Side-chain changes in a minibinder against a Maleae phosphotransfer protein

The target was a histidine-containing phosphotransfer protein from Maleae.

Target sequence: MAEQQLKELISSLKDQGILDDYIDEVKSLQDENNPHLLKNLISPFFTRIEEIIAELTTNLSEADVNYSRVGHLCYRNKGSAASLGCARLANVAQELSDASAAQNKEECLMLLDNLKSEYYVVKPHLNRIAELERAIYENQQAGK

Starting binder sequence: SPQREAVLLVKVIKLLMKYRDDLTKEEIELLRIAYNRARALFDTLTPEQKAEAERLFKLAEGVI

Structure prediction before any mutation:
């Protein structure tokens, strides 16, 4: 039940481009020695991405934008998102990085809004993935 | 396929190495696991893929 729901969720998100195959690779690394690997990556990911978004918002609201810092925050966002297979979020992070390198503040502000939108699209899905992973683990333990 | 899995694991390592000074504890654990699995599948890679993997393995070894 939970296993089929998780498979269908991931398949649907990949069809939409929200996730890519990297999520499956992380999931495949889970074993009896690392049974909660994917789930344990998700909450720290939320914490870090939301901190990045807050810092991007502060930096881009200032008259003197620190584009080097904006670029750094973007590549950090892209790295974490890509490593969890969050392809659309990672693509917007790359676009924002490119805009920061061009020192185009108006484009950066627009892309920050897009970055927030893509993050809040994927966040509830990652929460559901974490819940389904917990349920699958509990079912496996109950069958012992 | 084992080769495709190895290629994807090397790509995960490459992404993590781009910000290796700013990894969370959980990302370091992901790196360690991906490194060990990619090394186990190393022989499935083409010569060009092996060269890239060796470079990234050396970087990862400085972190894990």
């Amino acid at each position: 039940m939970a296993e089929q729901q998780l498979k269908e969720l991931i398949s649907s998100l990949k069809d939409q481009g929200i996730l890519d195959d990297y999520i499956d690779e992380v999931k495949s690394l889970q074993d009896e020695n690392n049974p909660h690997l994917l789930k344990n990556l998700i909450s720290p990911f939320f914490t870090r991405i939301e901190e990045i978004i807050a810092e991007l918002t502060t930096n881009l609201s200032e008259a003197d934008v620190n584009y080097s810092r904006v670029g750094h925050l973007c590549y950090r966002n892209k790295g974490s998102a890509a490593s969890l297979g969050c392809a659309r979020l990672a693509n917007v992070a790359q676009e924002l990085s490119d805009a920061s390198a061009a020192q185009n503040k108006e484009e950066c502000l627009m892309l920050l809004d897009n970055l927030k939108s893509e993050y809040y699209v994927v966040k509830p899905h990652l929460n559901r993935i974490a819940e389904l992973e917990r349920a699958i683990y509990e079912n496996q333990q109950a069958g012992k | 396929s084992p080769q495709r899995e190895a290629v994807l694991l090397v790509k995960v390592i490459k992404l993590l190495m781009k910000y290796r000074d700013d990894l969370t504890k959980e990302e370091i654990e992901l790196l360690r696991i991906a490194y060990n699995r990619a090394r186990a599948l190393f022989d499935t890679l083409t010569p060009e893929q092996k060269a890239e993997a060796e470079r990234l393995f050396k970087l990862a070894e400085g972190v894990i």

Nothing here was measured: every structure and every effect on binding is a prediction.

The first design changed binder tyrosine 19 to leucine and glutamate 27 to serine, and was a far poorer predicted binder than the start. Tyr19, in the loop between the first two helices, had lain against target Tyr75, Arg76 and Gly79 and hydrogen-bonded to the Gly79 backbone. Glu27, on helix 2, had formed a salt bridge with target Arg76. The variant could not be placed reliably on the target, and the two losses could not be weighed separately.

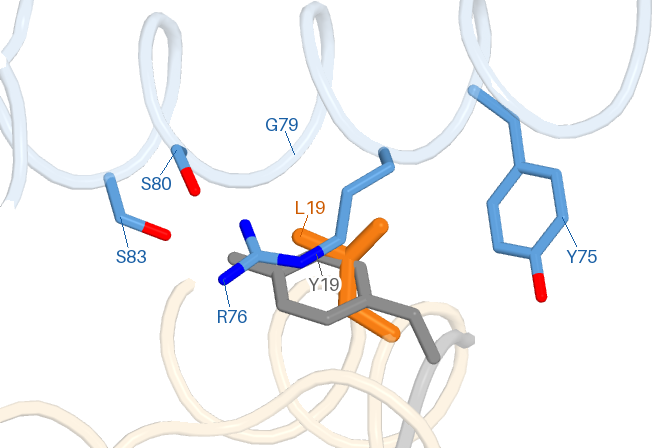
Tyrosine 19 (gray) to leucine (orange), overlaid on the earlier pose, with target Tyr75, Arg76 and Gly79 in blue. Here and below, any dashes link polar atoms that lie close in one sampled model; only those that persist from model to model count as bonds in the text.

Changing lysine 18 to phenylalanine and tyrosine 19 to serine was computed to be strongly unfavorable against the incumbent, the best design so far, which was still the start. Binder Lys18, on helix 1, had only grazed target Tyr75, so the loss of the well-packed tyrosine was the likelier cause. No dependable bound structure emerged.

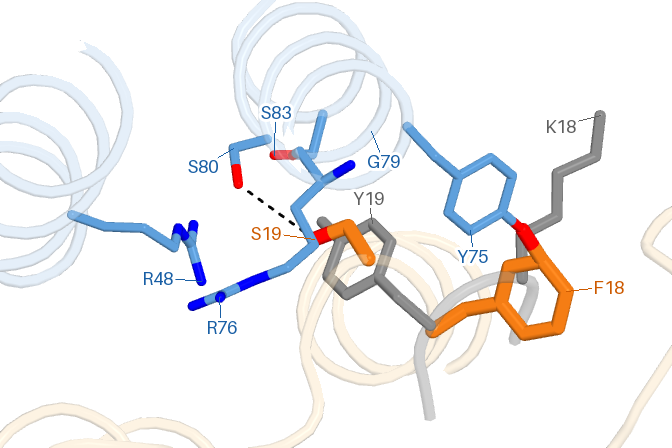
Lysine 18 to phenylalanine and tyrosine 19 to serine, near target Tyr75, Arg76 and Gly79.

Tyrosine 19 to serine alone gave a far poorer predicted binder, again with no trustworthy placement. The loop change was therefore enough to do the damage. Serine keeps a hydroxyl, but it was probably too short to reach the target surface around Gly79.

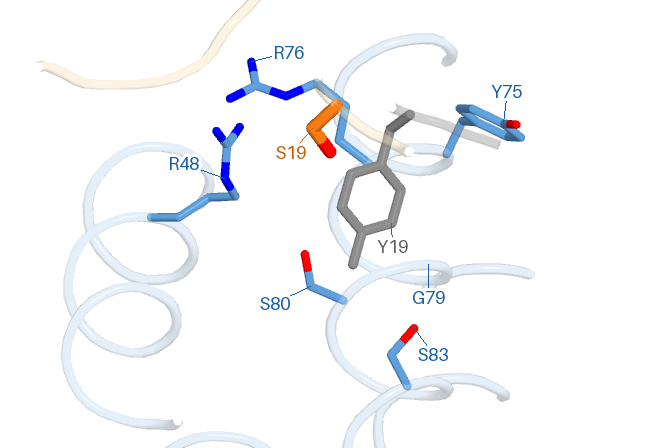
Tyrosine 19 to serine, with target Tyr75, Gly79 and Ser83.

Glutamate 5 to tyrosine with leucine 15 to phenylalanine, both on helix 1, was computed to be about neutral, and the start remained the incumbent. Glu5 had made no lasting contact, and Tyr5 only brushed target Ser28 and Leu29. Phe15 kept the leucine's packing against target Ala82 and Ser83 and added Tyr22. Elsewhere, gains and losses may have cancelled: binder Lys11 gained a salt bridge to target Glu25, for example, while binder Tyr19 lost its hydrogen bond.

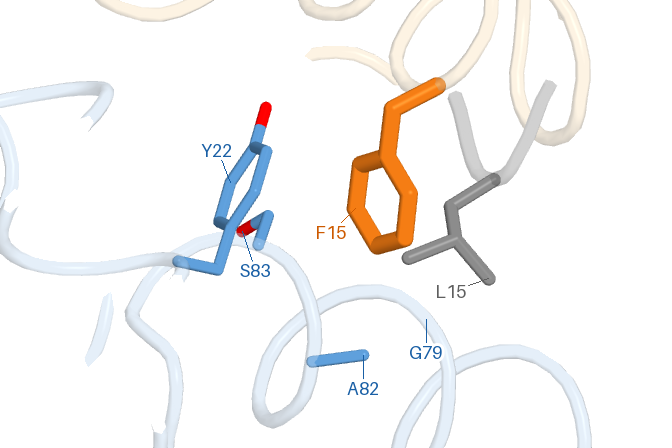
Leucine 15 to phenylalanine, beside target Tyr22, Ala82 and Ser83.

A poorer predicted binder came from changing glutamate 26 to threonine on helix 2. The glutamate had rested against target Pro44, and the variant's position on the target was uncertain. Threonine is shorter, uncharged and less suited to a helix, any of which could have mattered.

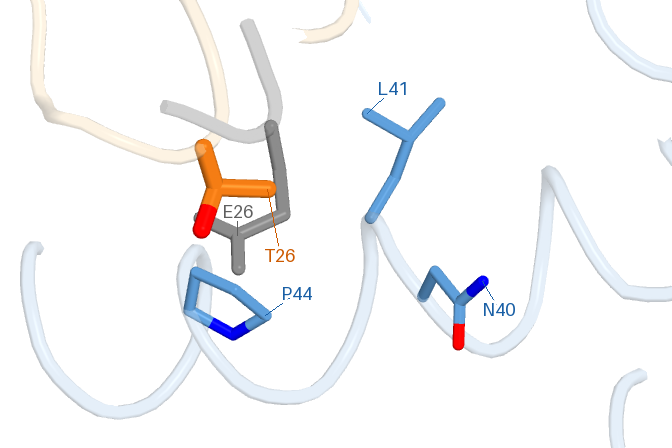
Glutamate 26 to threonine, with target Asn40, Leu41 and Pro44.

The next design changed glutamate 5 to aspartate and tyrosine 19 to arginine. It was a far better predicted binder and became the incumbent, with both changes carried forward. Position 5 still had no persistent contact. Arg19 kept the hydrogen bond to the backbone of target Gly79, packed against Gly79 and Ser80, and added a hydrogen bond to Ser83. A long side chain tipped with hydrogen-bond donors seemed to suit this patch of small residues, despite the nearby positive charge of target Arg48, though this design alone could not assign the credit.

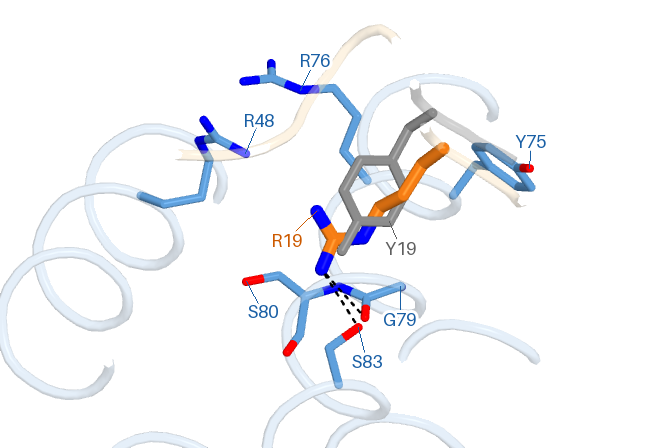
Tyrosine 19 to arginine, among target Arg48, Gly79, Ser80 and Ser83.

Changing arginine 19 back to tyrosine, with Asp5 retained, was computed to be unfavorable. The ring lay against target Tyr75 and Gly79 but made neither of the arginine's hydrogen bonds. Binder Lys18 also came near the like charge of target Lys78, while binder Lys11 gained a salt bridge to target Glu25. Arginine thus accounted for at least part of the preceding gain, and it stayed.

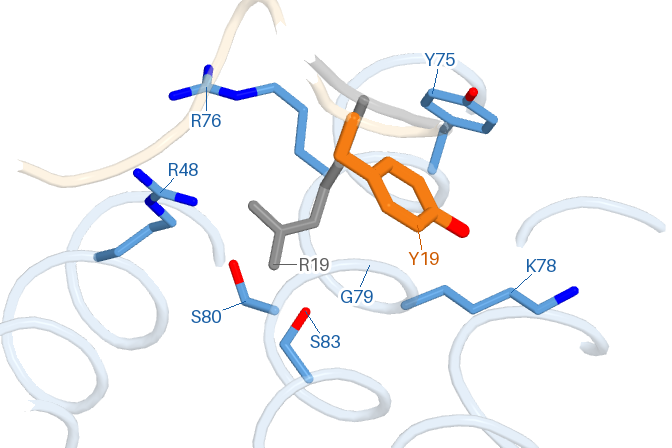
Arginine 19 to tyrosine, with target Tyr75, Lys78, Gly79 and Ser83.

Leucine 9 to alanine, on helix 1, was computed to be favorable and gave a new incumbent. Leu9 had packed against target Leu29, which alanine hardly reached. However, binder Lys11 and Val12 now met target Glu25, and binder Arg19 traded packing on target Ser80 for Tyr75. Removing bulk may have let the helix settle more comfortably against the target.

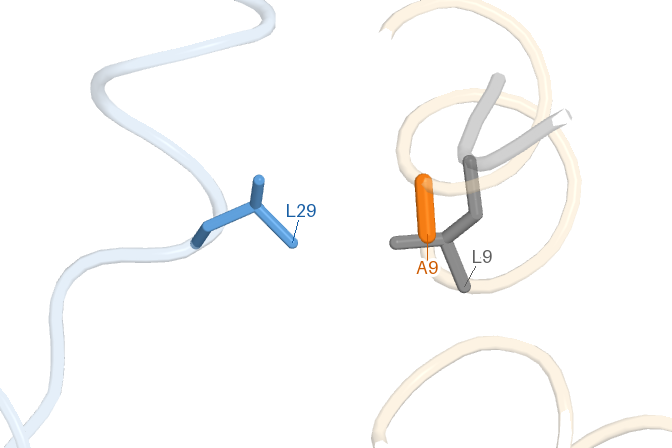
Leucine 9 to alanine, opposite target Leu29.

On this Ala9 incumbent, arginine 19 to tyrosine was computed to be roughly neutral and was not kept. Tyrosine again lacked the arginine's hydrogen bonds, but this time it packed against target Lys78 as well as Tyr75 and Gly79, and binder Glu27 gained a hydrogen bond to target Ser80. Those additions may have compensated, which suggested that the arginine's advantage depended on the rest of the binder.

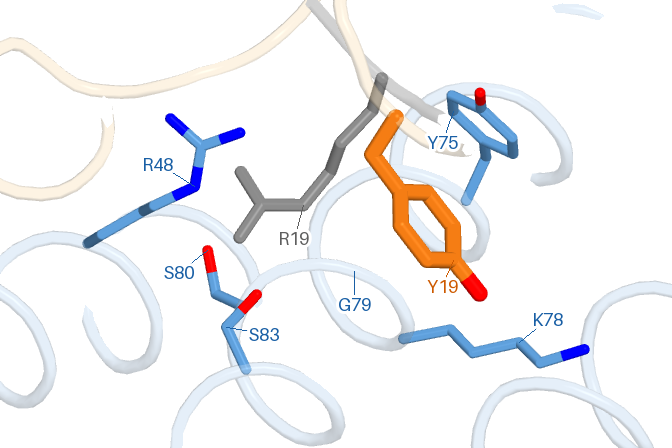
Arginine 19 to tyrosine, near target Tyr75, Lys78, Gly79 and Ser80.

Changing leucine 16 to isoleucine on helix 1 made a poorer predicted binder. A glancing contact with target Ser83 gave way to an equally faint one with Tyr22, so the contacts did not explain the result.

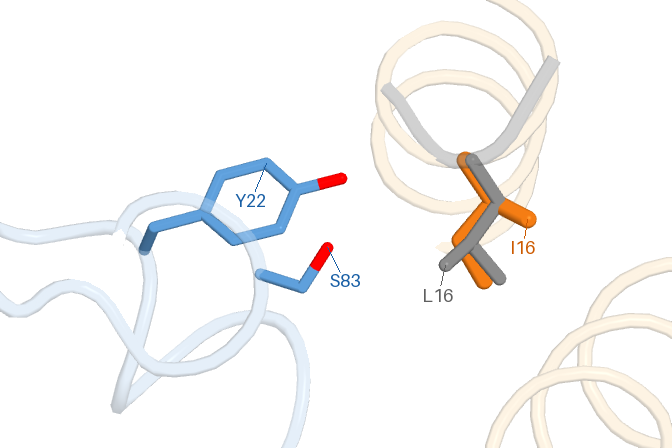
Leucine 16 to isoleucine, with target Tyr22 and Ser83.

Arginine 19 to asparagine was computed to be unfavorable. Asn19 still touched target Tyr75 and Gly79, but the hydrogen bonds to Gly79 and Ser83 were gone. The amide presumably had neither the reach of arginine nor the broad packing face of tyrosine. Removing the positive charge next to target Arg48 did not make up the difference.

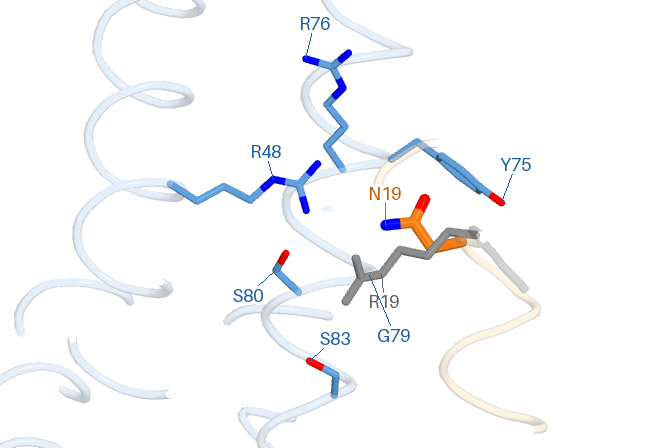
Arginine 19 to asparagine, with target Arg48, Tyr75, Gly79 and Ser83.

With valine 12 changed to tyrosine on helix 1, the design was a poorer predicted binder. Val12 had sat against target Glu25 and Leu29. The tyrosine left Leu29, spread over target Tyr22, Glu25, Val26 and Ser83, and hydrogen-bonded to the Ser83 backbone. Meanwhile binder Leu30 lost its contact with target Val26, so the ring may have gained its wider footprint by disturbing better-fitting hydrophobic packing.

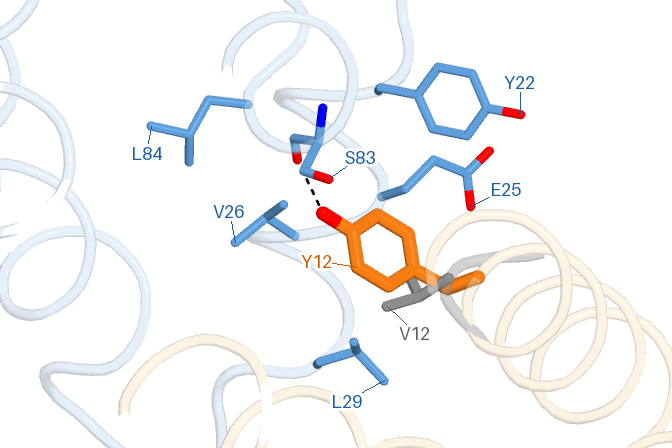
Valine 12 to tyrosine, among target Tyr22, Glu25, Val26, Leu29 and Ser83.

Lysine 18 to leucine left predicted binding about the same, and the incumbent stood. Both side chains only skimmed target Tyr75, as would fit an edge position where charge mattered little.

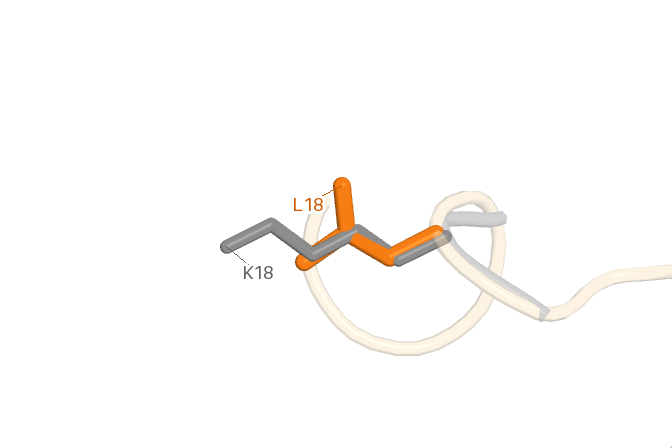
Lysine 18 to leucine, with no target residue close enough to be drawn.

On helix 2, arginine 37 to phenylalanine was computed to be strongly unfavorable. In the incumbent, Arg37 hydrogen-bonded to the backbone of target Ser28 and Leu29, packed against Leu29 and formed a salt bridge with Asp31. Phenylalanine kept only the packing, and binder Ala34 lost touch with target Leu29. Where a helix gives way to a loop, as the target's did here, backbone carbonyls are often free to accept hydrogen bonds. Together with the aspartate, that probably made a good site for arginine and a poor one for a nonpolar ring.

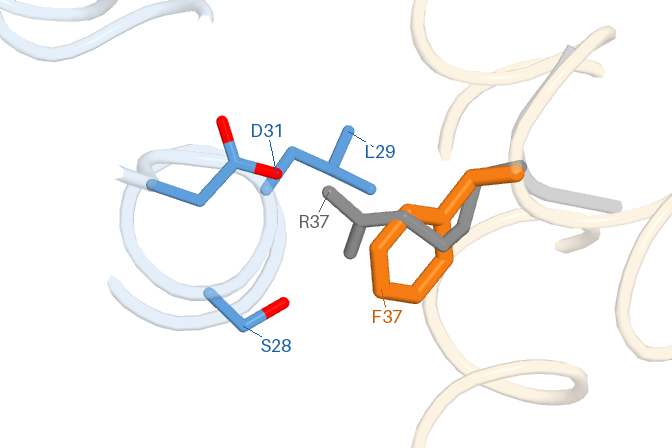
Arginine 37 to phenylalanine, beside target Ser28, Leu29 and Asp31.

Valine 12 to isoleucine together with leucine 30 to isoleucine produced a far poorer predicted binder. Ile12 kept target Glu25 and Leu29 and added Tyr22. On helix 2, Ile30 kept target Leu37 and Leu41 but lost Val26. These modest shifts did not fully explain so large a drop. The hydrophobic patch may have been sensitive to side-chain shape, but neither change was tested alone.

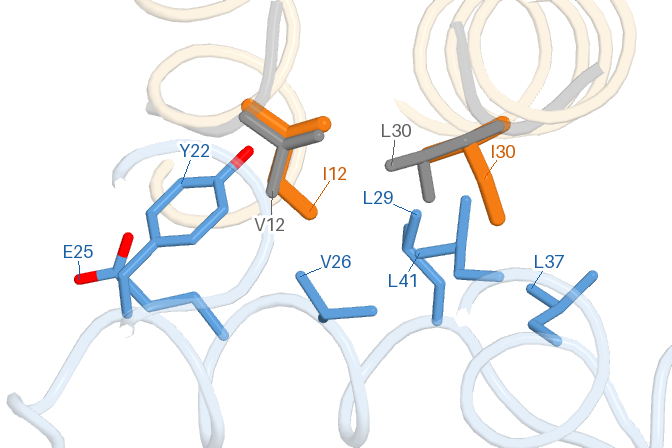
Valine 12 to isoleucine and leucine 30 to isoleucine, with target Tyr22, Val26, Leu29, Leu37 and Leu41.

Changing leucine 8 to glycine on helix 1 gave a better predicted binder, which became the incumbent. Leu8 had leaned on target Glu25, whereas glycine scarcely touched it. Taking a greasy side chain away from a carboxylate may have helped, but glycine usually destabilizes a helix, and no new contact accounted for the gain.

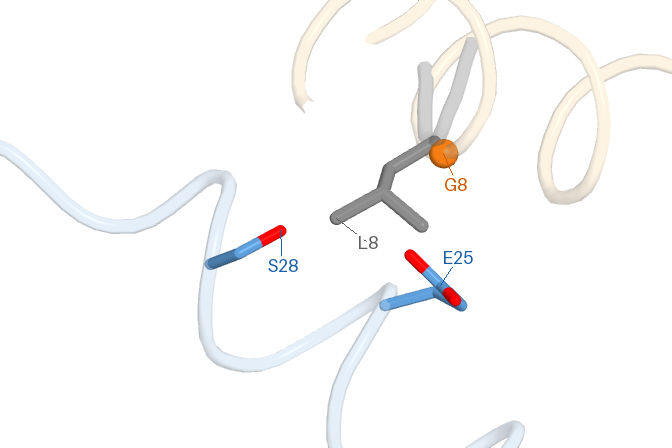
Leucine 8 to glycine, opposite target Glu25 and Ser28.

Leucine 15 to isoleucine was computed to make little difference and was not carried forward. Ile15 held on to target Tyr22 and Ala82 and added Ser83. Binder Arg19 picked up target Ser80, while binder Ala34 lost target Leu29. As with the earlier phenylalanine, this position appeared to accept hydrophobic side chains of different shapes.

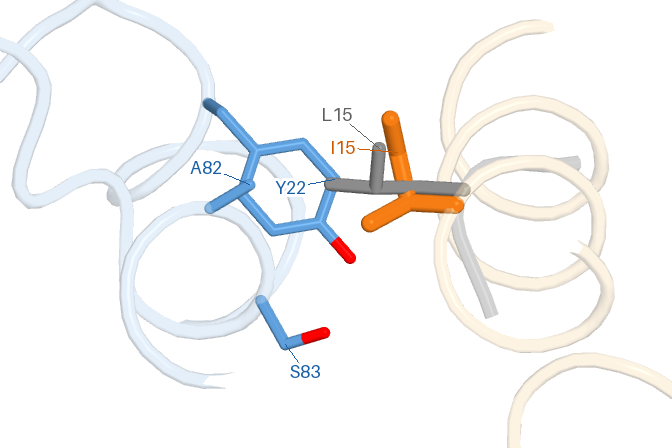
Leucine 15 to isoleucine, with target Tyr22, Ala82 and Ser83.

Isoleucine 33 to glutamine with arginine 37 to tyrosine, both on helix 2, was computed to be highly unfavorable. Ile33 had packed against target Asn34 and Leu37, and Arg37 had made its polar contacts with target Ser28, Leu29 and Asp31. The variant had no reliable bound arrangement. Given the phenylalanine result, losing the arginine could have been sufficient, so the glutamine's share remained unknown.

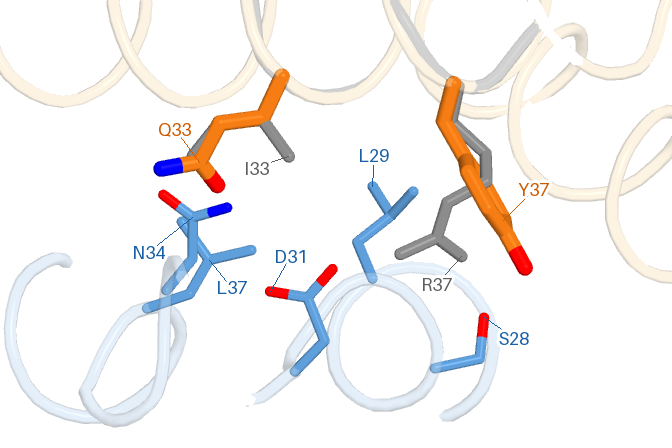
Isoleucine 33 to glutamine and arginine 37 to tyrosine, overlaid on the earlier pose, with target Leu29, Asp31, Asn34 and Leu37.

Glycine 8 to isoleucine with lysine 18 to phenylalanine gave a predicted binder about equal to the incumbent, which was retained. Ile8 restored packing against target Glu25. Phe18 kept the hydrogen bond that Lys18 by now made to target Tyr75, understandably, since it came from the binder's backbone. Binder Arg19 gained target Ser80, but binder Val12, Ala34 and Arg37 lost contacts with target Glu25, Leu29 and Ser28, respectively. Unless the two changes offset each other, position 8 did not strictly need to be small.

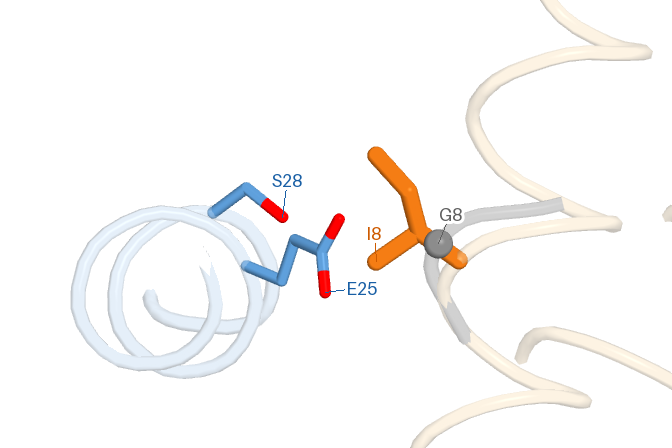
Glycine 8 to isoleucine, near target Glu25 and Ser28.

The best design overall carried glutamate 5 to aspartate, leucine 8 to glycine, leucine 9 to alanine and tyrosine 19 to arginine. It was a far better predicted binder than the start, with a confidently modelled interface.

Final binder sequence: SPQRDAVGAVKVIKLLMKRRDDLTKEEIELLRIAYNRARALFDTLTPEQKAEAERLFKLAEGVI

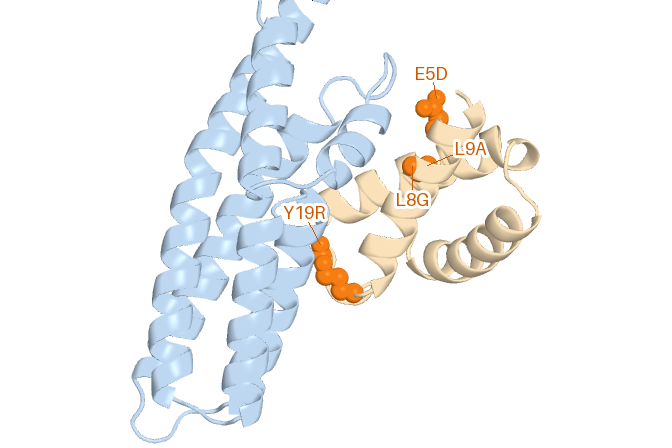
The whole final complex, with the target in pale blue, the binder in pale orange and the side chains that differ from the start as orange spheres.

Taken together, the predictions favored a hydrophobic center flanked by two binder arginines. Arg37 engaged the target backbone at Ser28 and Leu29 along with Asp31, and both designs with an aromatic ring in its place fared far worse. Arg19 hydrogen-bonded to target Gly79 and Ser83. Tyrosine matched it in one background only, and the shorter serine and asparagine were disfavored. In the final model, salt bridges also ran from binder Lys11 to target Glu25 and from binder Asp22 to target Arg48 and Arg76, though neither binder residue was varied.

In the center, the predictions favored keeping binder Val12, Leu30 and Ile33 against the target surface around Leu29, Leu37 and Leu41, although the last two were only changed in pairs. Binder position 15 tolerated other hydrophobic residues, and position 18 was permissive. Alanine at 9 and glycine at 8 were preferred to leucine, while tyrosine at 12, isoleucine at 16, threonine at 26 and the isoleucine pair at 12 and 30 were changes to avoid. Adding bulk or contacts was no guarantee of better predicted binding.